The surface we are looking at belongs to a DUF4279 domain-containing protein from Hymenobacter. An antibody Fv covers a patch made of two helical stretches and a neighbouring loop, where charged and polar side chains lie among hydrophobic ones.

Here is the target: MKYYRLYIGYDKPGFETYDAITQLLGVVPEPWEKHWFSSEQPDSWSYLVVSDDEAPYFDFINIFLDLLEPKLDALLQLGVEKECISLSITYLYTHQCALGFDAQEMLRLGRSGVGLSIDCHEEKDKAR

And here is our starting Fv: VH: EVTLKESGPALVKPTQTLTLTCTFSGFSLSDENMIAGWIRQPPGKALEWLANIWQYDNKYYNPSLKNRLTISKDTSKNQVVLTMTNMDPVDTATYYCARLVGINFDVWGQGTMVTVSS VL: DIQMTQSPSSLSASVGDRVTITCLASEDIFDVLAWYQQKPGKAPKLLIYAASKLQSGVPSRFSGSGSGTDYTLTISSLQPEDFATYYCQQQLLLSSTFGGGTKVEIK

Structure prediction before any mutation:
Amino acid sequence: MKYYRLYIGYDKPGFETYDAITQLLGVVPEPWEKHWFSSEQPDSWSYLVVSDDEAPYFDFINIFLDLLEPKLDALLQLGVEKECISLSITYLYTHQCALGFDAQEMLRLGRSGVGLSIDCHEEKDKAR
Amino acid sequence: EVTLKESGPALVKPTQTLTLTCTFSGFSLSDENMIAGWIRQPPGKALEWLANIWQYDNKYYNPSLKNRLTISKDTSKNQVVLTMTNMDPVDTATYYCARLVGINFDVWGQGTMVTVSS
Amino acid sequence: DIQMTQSPSSLSASVGDRVTITCLASEDIFDVLAWYQQKPGKAPKLLIYAASKLQSGVPSRFSGSGSGTDYTLTISSLQPEDFATYYCQQQLLLSSTFGGGTKVEIK
């Protein structure tokens, strides 16, 4: 299973910013859930795409940057800093966690100021 | 298939409070990341947005009307309710409810005509 | 508050004509714009969202373009069923503003 996320953090918790990011980016975020340490209001926004091990590699860096790049100035006006935006892949692998990124997408990511996070976990051995 | 139906009085006197109800069919207000809203249209005039209510019960109002508007959601009845105070003859219009999935008003009710007169 | 100026307010065209309707926003709305069609006595119908994305079930003769403050709805070949009033709508920053509308009449 691969979990691809576009994550946007912001300083002042509130649904006003959360809903504004949804309208601005035009995609439905993953549900916000209150945690026992969290406030009653969100301080981050996250869009999730999930694929199984059978699916082709999802080009999440280019696809998520296509969403972000035209909207970065608007996000800054909402109070979102580039340092609070990140892309991630969480890869639950069974055999080998092999990930590669080409020079052009890494250059694009570097120019955007958006961070990349990679989290690889080996799934426990499944009986047969 | 999702449908919306507005209900409420066809005639309201000046200064009275209007209450309109939007009933959803074929869709649950509690089950998805959904936004509902109200829009009005005076006869022969342009559309005017009134209010939206978002999934987490956040409410947003047209700034010029916000002191007169209240929007609420009753998920047990699958209804969205708009209340507008101090009605005036200039508020005579067709009132629509509409649904957003994501960011688009993709399903509209048929509208209900409200006339404000003595 | 963001104002939407829609032009023209009305136009007459023949079947098969290319029709262009414009909306100007008072400030950058970052493509957070929709276009609606409304026929007499009916509720509006969504045509275009996010400035250029075609809603499901809408004929491909409809297209949206523009950026920043300037947006355009184009009907590439006007059909008799396209006789209607068209509205743009901005949806930025949790408020919403409709344009004044453009009535399209068949010659």

Numbering is sequential along each chain, and binder residues carry a VH or VL label. Every structure here is predicted, and the effect of each edit is inferred from computation rather than measured. Each design is built on the running best and compared with it.

## VH I103P

We begin in CDR-H3, where VH Ile103 lies against the target's Thr22, Gln23 and Gly26. With proline there, predicted binding is about the same, so we keep the starting design. Proline touches only Gln23, which suggests that the other contacts add little, or that a stiffer loop offsets their loss.

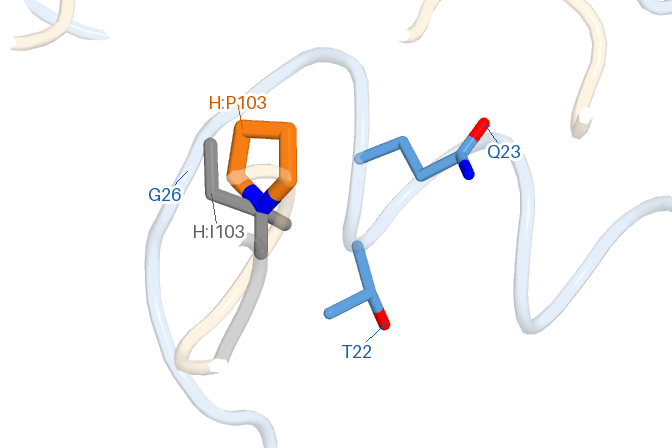
VH I103P, with the old side chain in gray, the new one in orange, and target Thr22, Gln23 and Gly26 in blue. Only one of the repeated predictions is pictured each time, with dashes for its possible hydrogen bonds; the text follows the consensus of the predictions, so the two can differ.

## VH Y60L / VL V32N

VH Tyr60, in CDR-H2, leans on target Asp19 and hydrogen-bonds to it, while VL Val32, in CDR-L1, touches target Leu24. They become leucine and asparagine. The modelled interaction gets far weaker, and the Fv has no reliable placement. Either the lost hydrogen bond or a polar group beside Leu24 could be responsible.

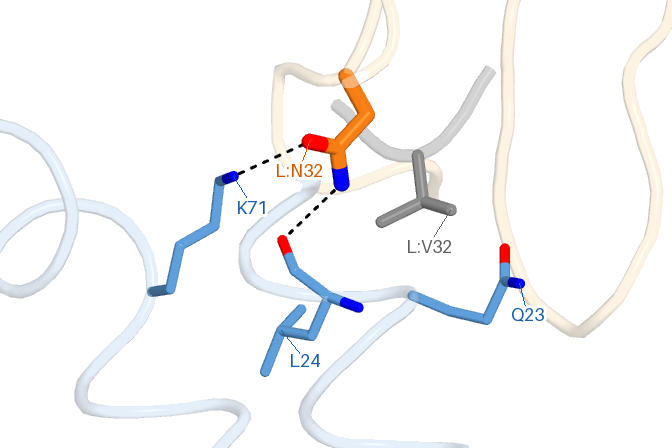
VL V32N beside target Gln23, Leu24 and Lys71.

## VH Y56K

Also in CDR-H2, VH Tyr56 meets target Phe15 and hydrogen-bonds to the backbone of target Trp32. Lysine here makes a far poorer predicted binder. No convincing complex emerges, probably because a flexible, charged chain cannot stand in for a flat ring against aromatic neighbours.

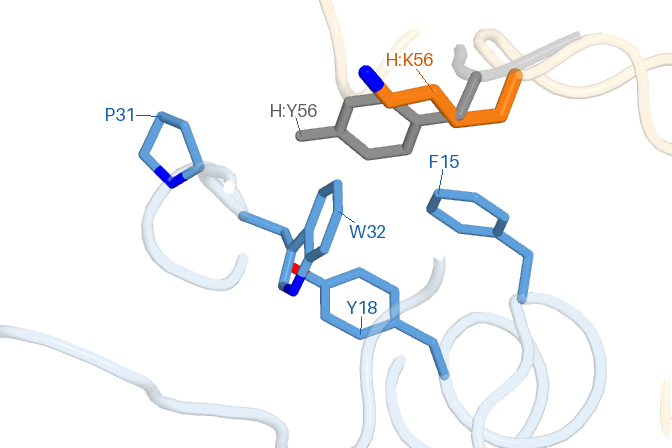
VH Y56K among target Phe15, Tyr18, Pro31 and Trp32.

## VH Y60F / VL L93R

Now VH Tyr60, the partner of target Asp19, loses its hydroxyl, and arginine replaces VL Leu93, a CDR-L3 residue that only grazes target Gln23 and Leu78. This design is predicted to bind far worse, and its docking is uncertain. The hydroxyl may matter, but we cannot separate its loss from the added charge.

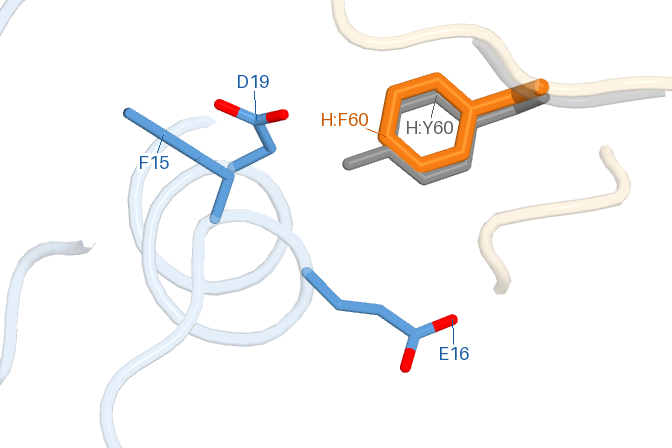
VH Y60F, laid onto the earlier design's pose, near target Phe15, Glu16 and Asp19.

## VH G102P

Back in CDR-H3, VH Gly102 just brushes target Val28. Put proline there, and the modelled interaction gets stronger, giving us a new running best. The ring rests on target Thr22 and Gly26. It plausibly fills space that glycine leaves empty while restraining the loop.

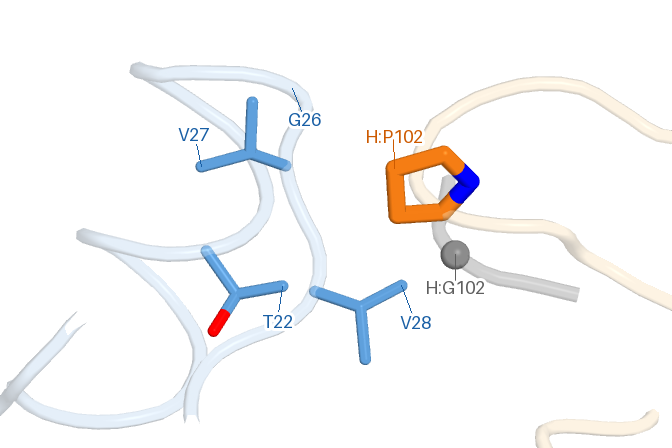
VH G102P with target Thr22, Gly26, Val27 and Val28.

## VH I103V

Beside that proline, VH Ile103 now touches only target Gln23. Shortening it to valine leaves predicted binding essentially unchanged, and isoleucine stays. Valine still reaches Gln23, and VH Pro102 picks up target Val28, so the extra carbon seems dispensable.

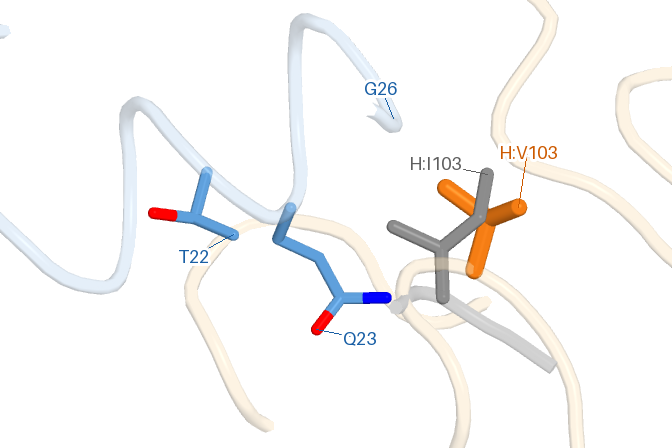
VH I103V facing target Thr22, Gln23 and Gly26.

## VH Y56L

In the running best, VH Tyr56 nestles among target Phe15, Tyr18 and Trp32, still bonded to the Trp32 backbone. With leucine instead, the Fv is predicted to bind far worse and cannot be placed with confidence. Taken with lysine, this suggests that the site needs tyrosine's ring, its hydroxyl or both, and that hydrophobicity alone is insufficient.

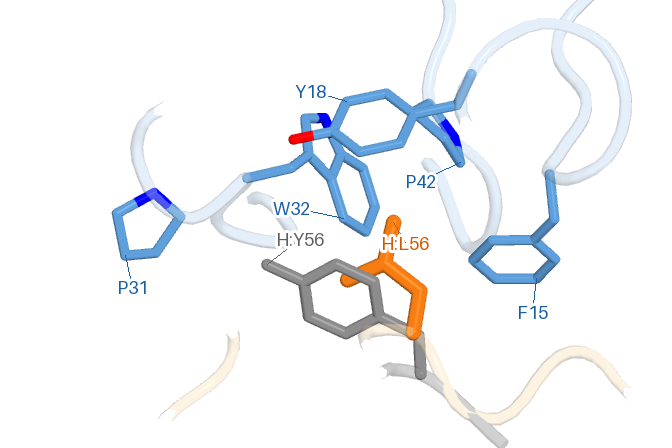
VH Y56L surrounded by target Phe15, Tyr18, Pro31, Trp32 and Pro42.

## VL F30Y/Q91N

VL Phe30, in CDR-L1, contacts target Asp73 and Ala74, and its backbone hydrogen-bonds to target Lys71. VL Gln91, in CDR-L3, bonds through its backbone to target Gln23. Changing them to tyrosine and asparagine gives a better predicted binder, and both edits join the running best.

The backbone bonds survive. VL Tyr30 lies against target Leu24, Lys71 and Ala74, while VL Asn91 adds a side-chain hydrogen bond to Gln23. A better-seated ring or a better-placed amide could explain the gain, but neither edit is tested alone.

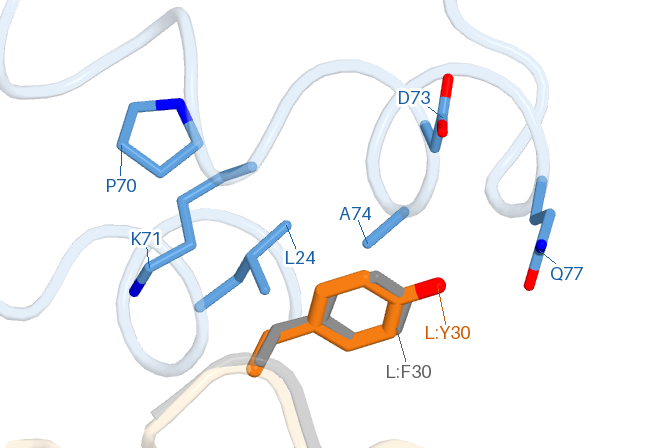
VL F30Y near target Leu24, Lys71, Asp73 and Ala74.

## VH Y60R

Here arginine replaces VH Tyr60, whose ring and hydroxyl engage target Asp19. The modelled interaction becomes far weaker, with no dependable arrangement of the complex. Arginine can pair with aspartate in principle, so opposite charge is apparently no substitute for tyrosine's shape and bonding geometry.

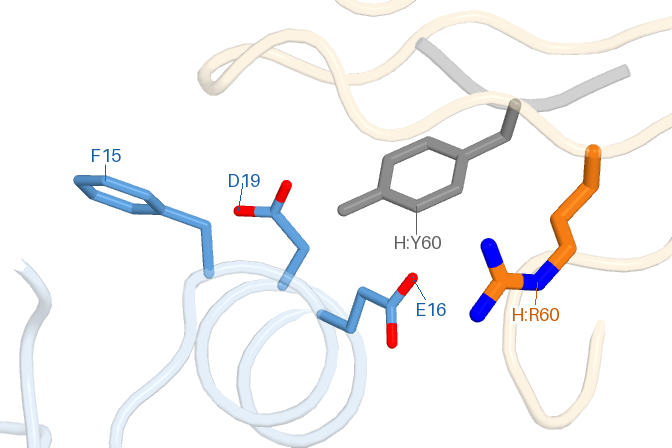
VH Y60R opposite target Phe15, Glu16 and Asp19.

## VL V32E/L94I

VL Val32, on target Leu24, becomes glutamate. Isoleucine replaces VL Leu94, which covers target Glu16, Asp19 and Ala20 from CDR-L3 and bonds through its backbone to target Gln23. The result is a far poorer predicted binder.

Isoleucine keeps those contacts, glutamate forms a salt bridge with target Lys71, and VL Leu93 reaches target Leu78. But VL Tyr30 loses Leu24 and its bond to Lys71, and VH Pro102 leaves target Thr22. A charge beside Leu24 may unsettle the neighbourhood, although isoleucine's different branching could contribute too.

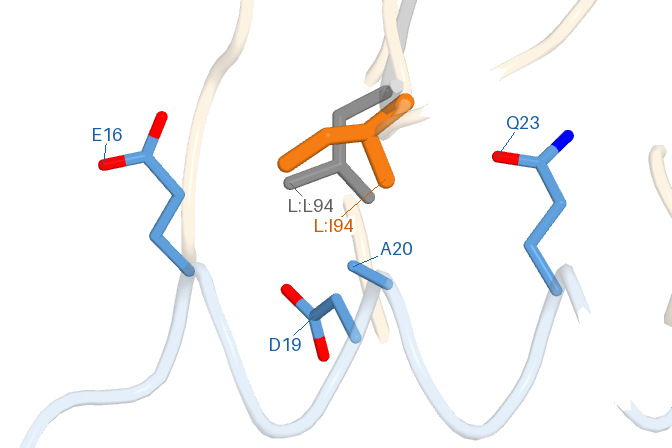
VL L94I over target Glu16, Asp19, Ala20 and Gln23.

## VH E32F

Over in CDR-H1, VH Glu32 touches target Pro31. Phenylalanine makes no real difference to predicted binding and is not carried forward. It spans target Val28 and Pro31, and VH Ile103 gains target Gly26, so more contact need not bring a benefit.

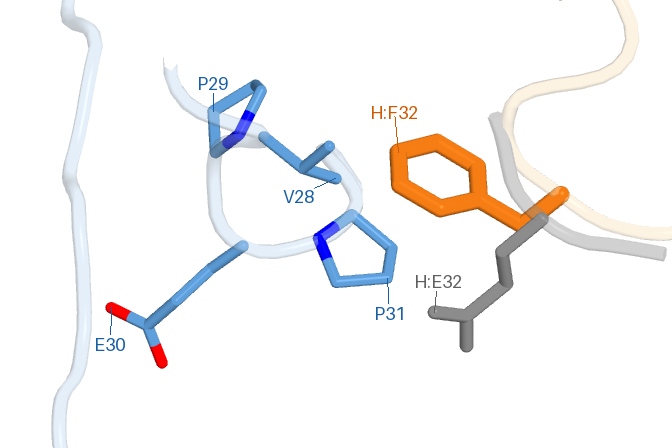
VH E32F alongside target Val28, Pro29, Glu30 and Pro31.

## VH Y60N / VL Y30W

Asparagine replaces VH Tyr60 at target Asp19, and tryptophan replaces VL Tyr30 on target Leu24, Lys71 and Ala74. Together they weaken the modelled interaction. Tryptophan retains tyrosine's contacts and adds target Asp73, whereas asparagine finds no lasting partner. The lost hold on Asp19 looks the likelier cause, though the pairing leaves that open.

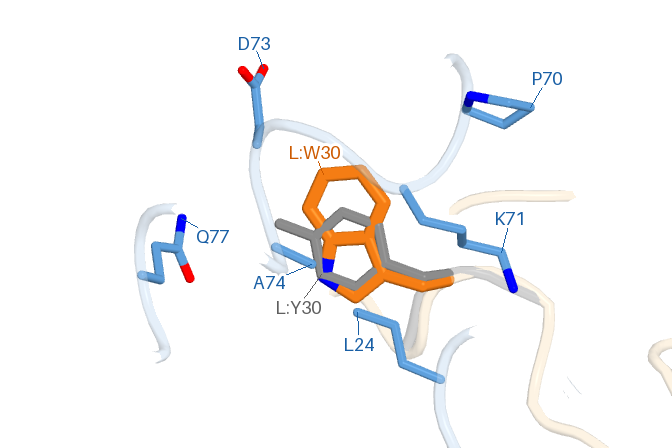
VL Y30W with target Leu24, Lys71, Asp73 and Ala74.

## VL V32W

The small VL Val32, resting on target Leu24, now becomes tryptophan. This Fv is predicted to bind worse. Tryptophan touches target Leu24, Leu25 and Lys71 and hydrogen-bonds to the target backbone at Gln23 and Leu24, while the VL Leu93 backbone gains a bond to Gln23. Yet VL Tyr30 again loses Leu24 and its bond to Lys71. Both glutamate and tryptophan may therefore make their contacts at this neighbour's expense.

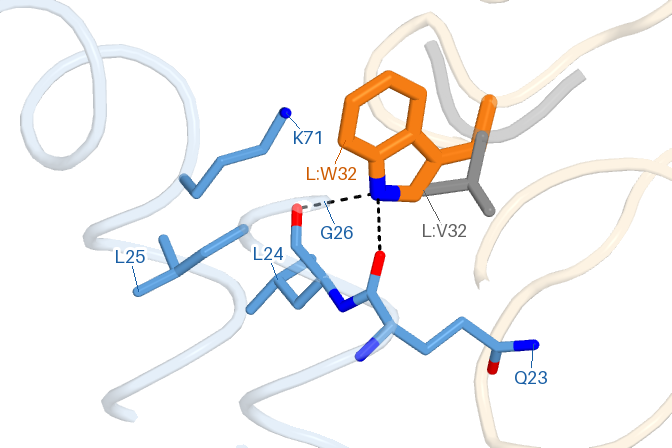
VL V32W beside target Gln23, Leu24, Leu25, Gly26 and Lys71.

## VH P102N

VH Pro102 currently sits against target Thr22 and Val28. Swapping it for asparagine yields a poorer predicted binder. Asparagine only skims target Gly26 and Val28, although VH Ile103 picks up Thr22. As with glycine, the loop probably misses proline's compact, rigid ring.

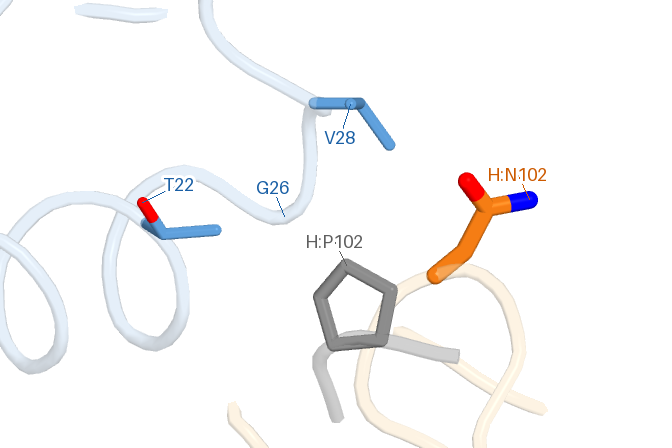
VH P102N near target Thr22, Gly26 and Val28.

## VH W54S

VH Trp54, in CDR-H2, stretches across target Asp19, Thr22 and Gln23. With serine, the modelled interaction gets far weaker, and the Fv's position becomes uncertain. Serine is presumably much too small to cover this face of the helix.

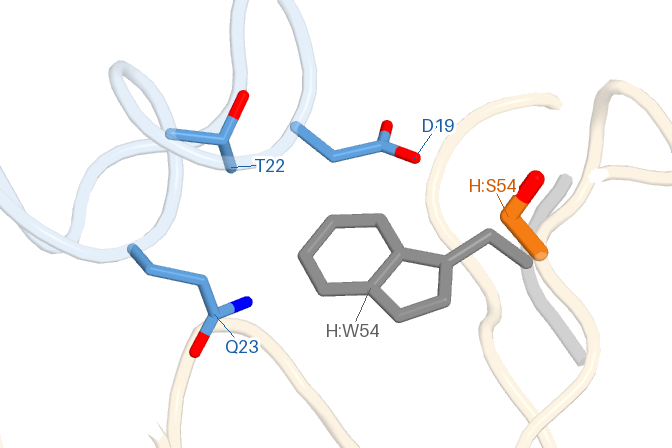
VH W54S facing target Asp19, Thr22 and Gln23.

## VH Y60R / VL Y30R

Arginine replaces both VH Tyr60, at target Asp19, and VL Tyr30, at target Leu24, Lys71 and Ala74. Predicted binding is far worse, with no trustworthy complex to inspect. VH Y60R alone already has such an effect, so we learn little about the VL edit.

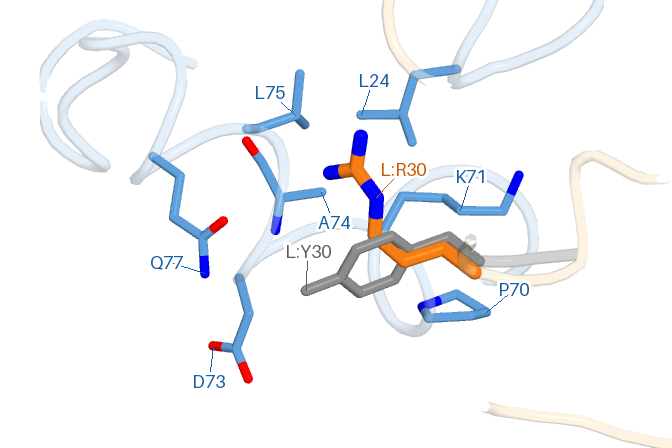
VL Y30R, laid onto the earlier design's pose, near target Leu24, Lys71, Asp73 and Ala74.

## VH I103P beside VH Pro102

Proline again replaces VH Ile103, which at this point touches only target Gln23. The design is predicted to bind better and becomes the running best. VH Pro103 contacts target Gln23 and Gly26, and its backbone accepts a hydrogen bond from Gln23, while VL Leu94 loses its own bond to that residue.

Remember that this edit is neutral in the starting design. Adjacent prolines may hold the backbone in a shape that suits Gln23, though the VL edits also distinguish the two backgrounds.

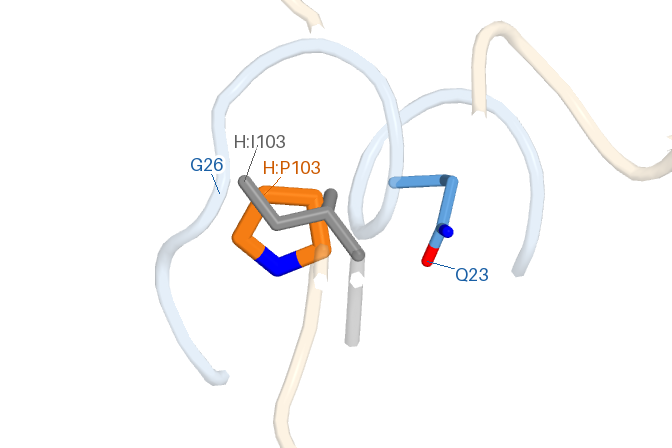
VH I103P with target Gln23 and Gly26.

## What the predictions favor

The overall best carries VH G102P/I103P and VL F30Y/Q91N, and it is a far better predicted binder than the start.

Its sequence is: VH: EVTLKESGPALVKPTQTLTLTCTFSGFSLSDENMIAGWIRQPPGKALEWLANIWQYDNKYYNPSLKNRLTISKDTSKNQVVLTMTNMDPVDTATYYCARLVPPNFDVWGQGTMVTVSS VL: DIQMTQSPSSLSASVGDRVTITCLASEDIYDVLAWYQQKPGKAPKLLIYAASKLQSGVPSRFSGSGSGTDYTLTISSLQPEDFATYYCQQNLLLSSTFGGGTKVEIK

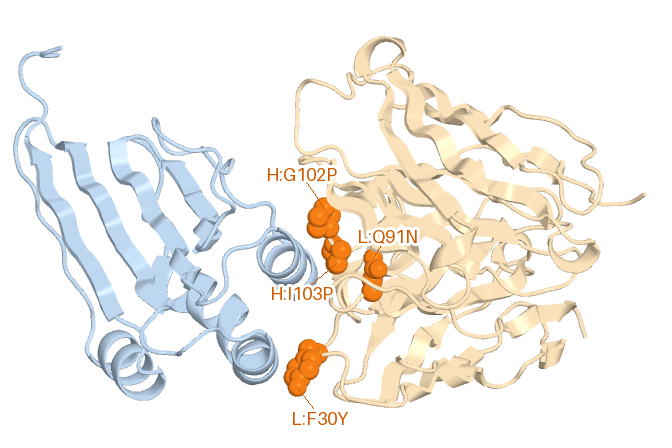
The whole final complex, with the target in pale blue, the binder in pale orange, and side chains that differ from the start as orange spheres.

So what does this target want? The predictions favor aromatic side chains in CDR-H2: VH Trp54 across the helix at target Asp19, Thr22 and Gln23, VH Tyr56 against target Phe15 and Trp32, and VH Tyr60 hydrogen-bonded to Asp19. In CDR-H3 they favor proline at VH 102, and at VH 103 once the other retained edits are present.

On the VL side, they favor a small hydrophobic residue, VL Val32, on target Leu24, along with VL Tyr30 and VL Asn91 as a pair, their backbones bonded to target Lys71 and Gln23 respectively. VL Leu93 and VL Leu94 supply further packing, though neither is tested alone.

They argue against shrinking the CDR-H2 aromatics, trading them for positive charges, or putting bulk, and possibly polarity, at VL 32. Be wary of a new contact that displaces a neighbour already well seated on the target.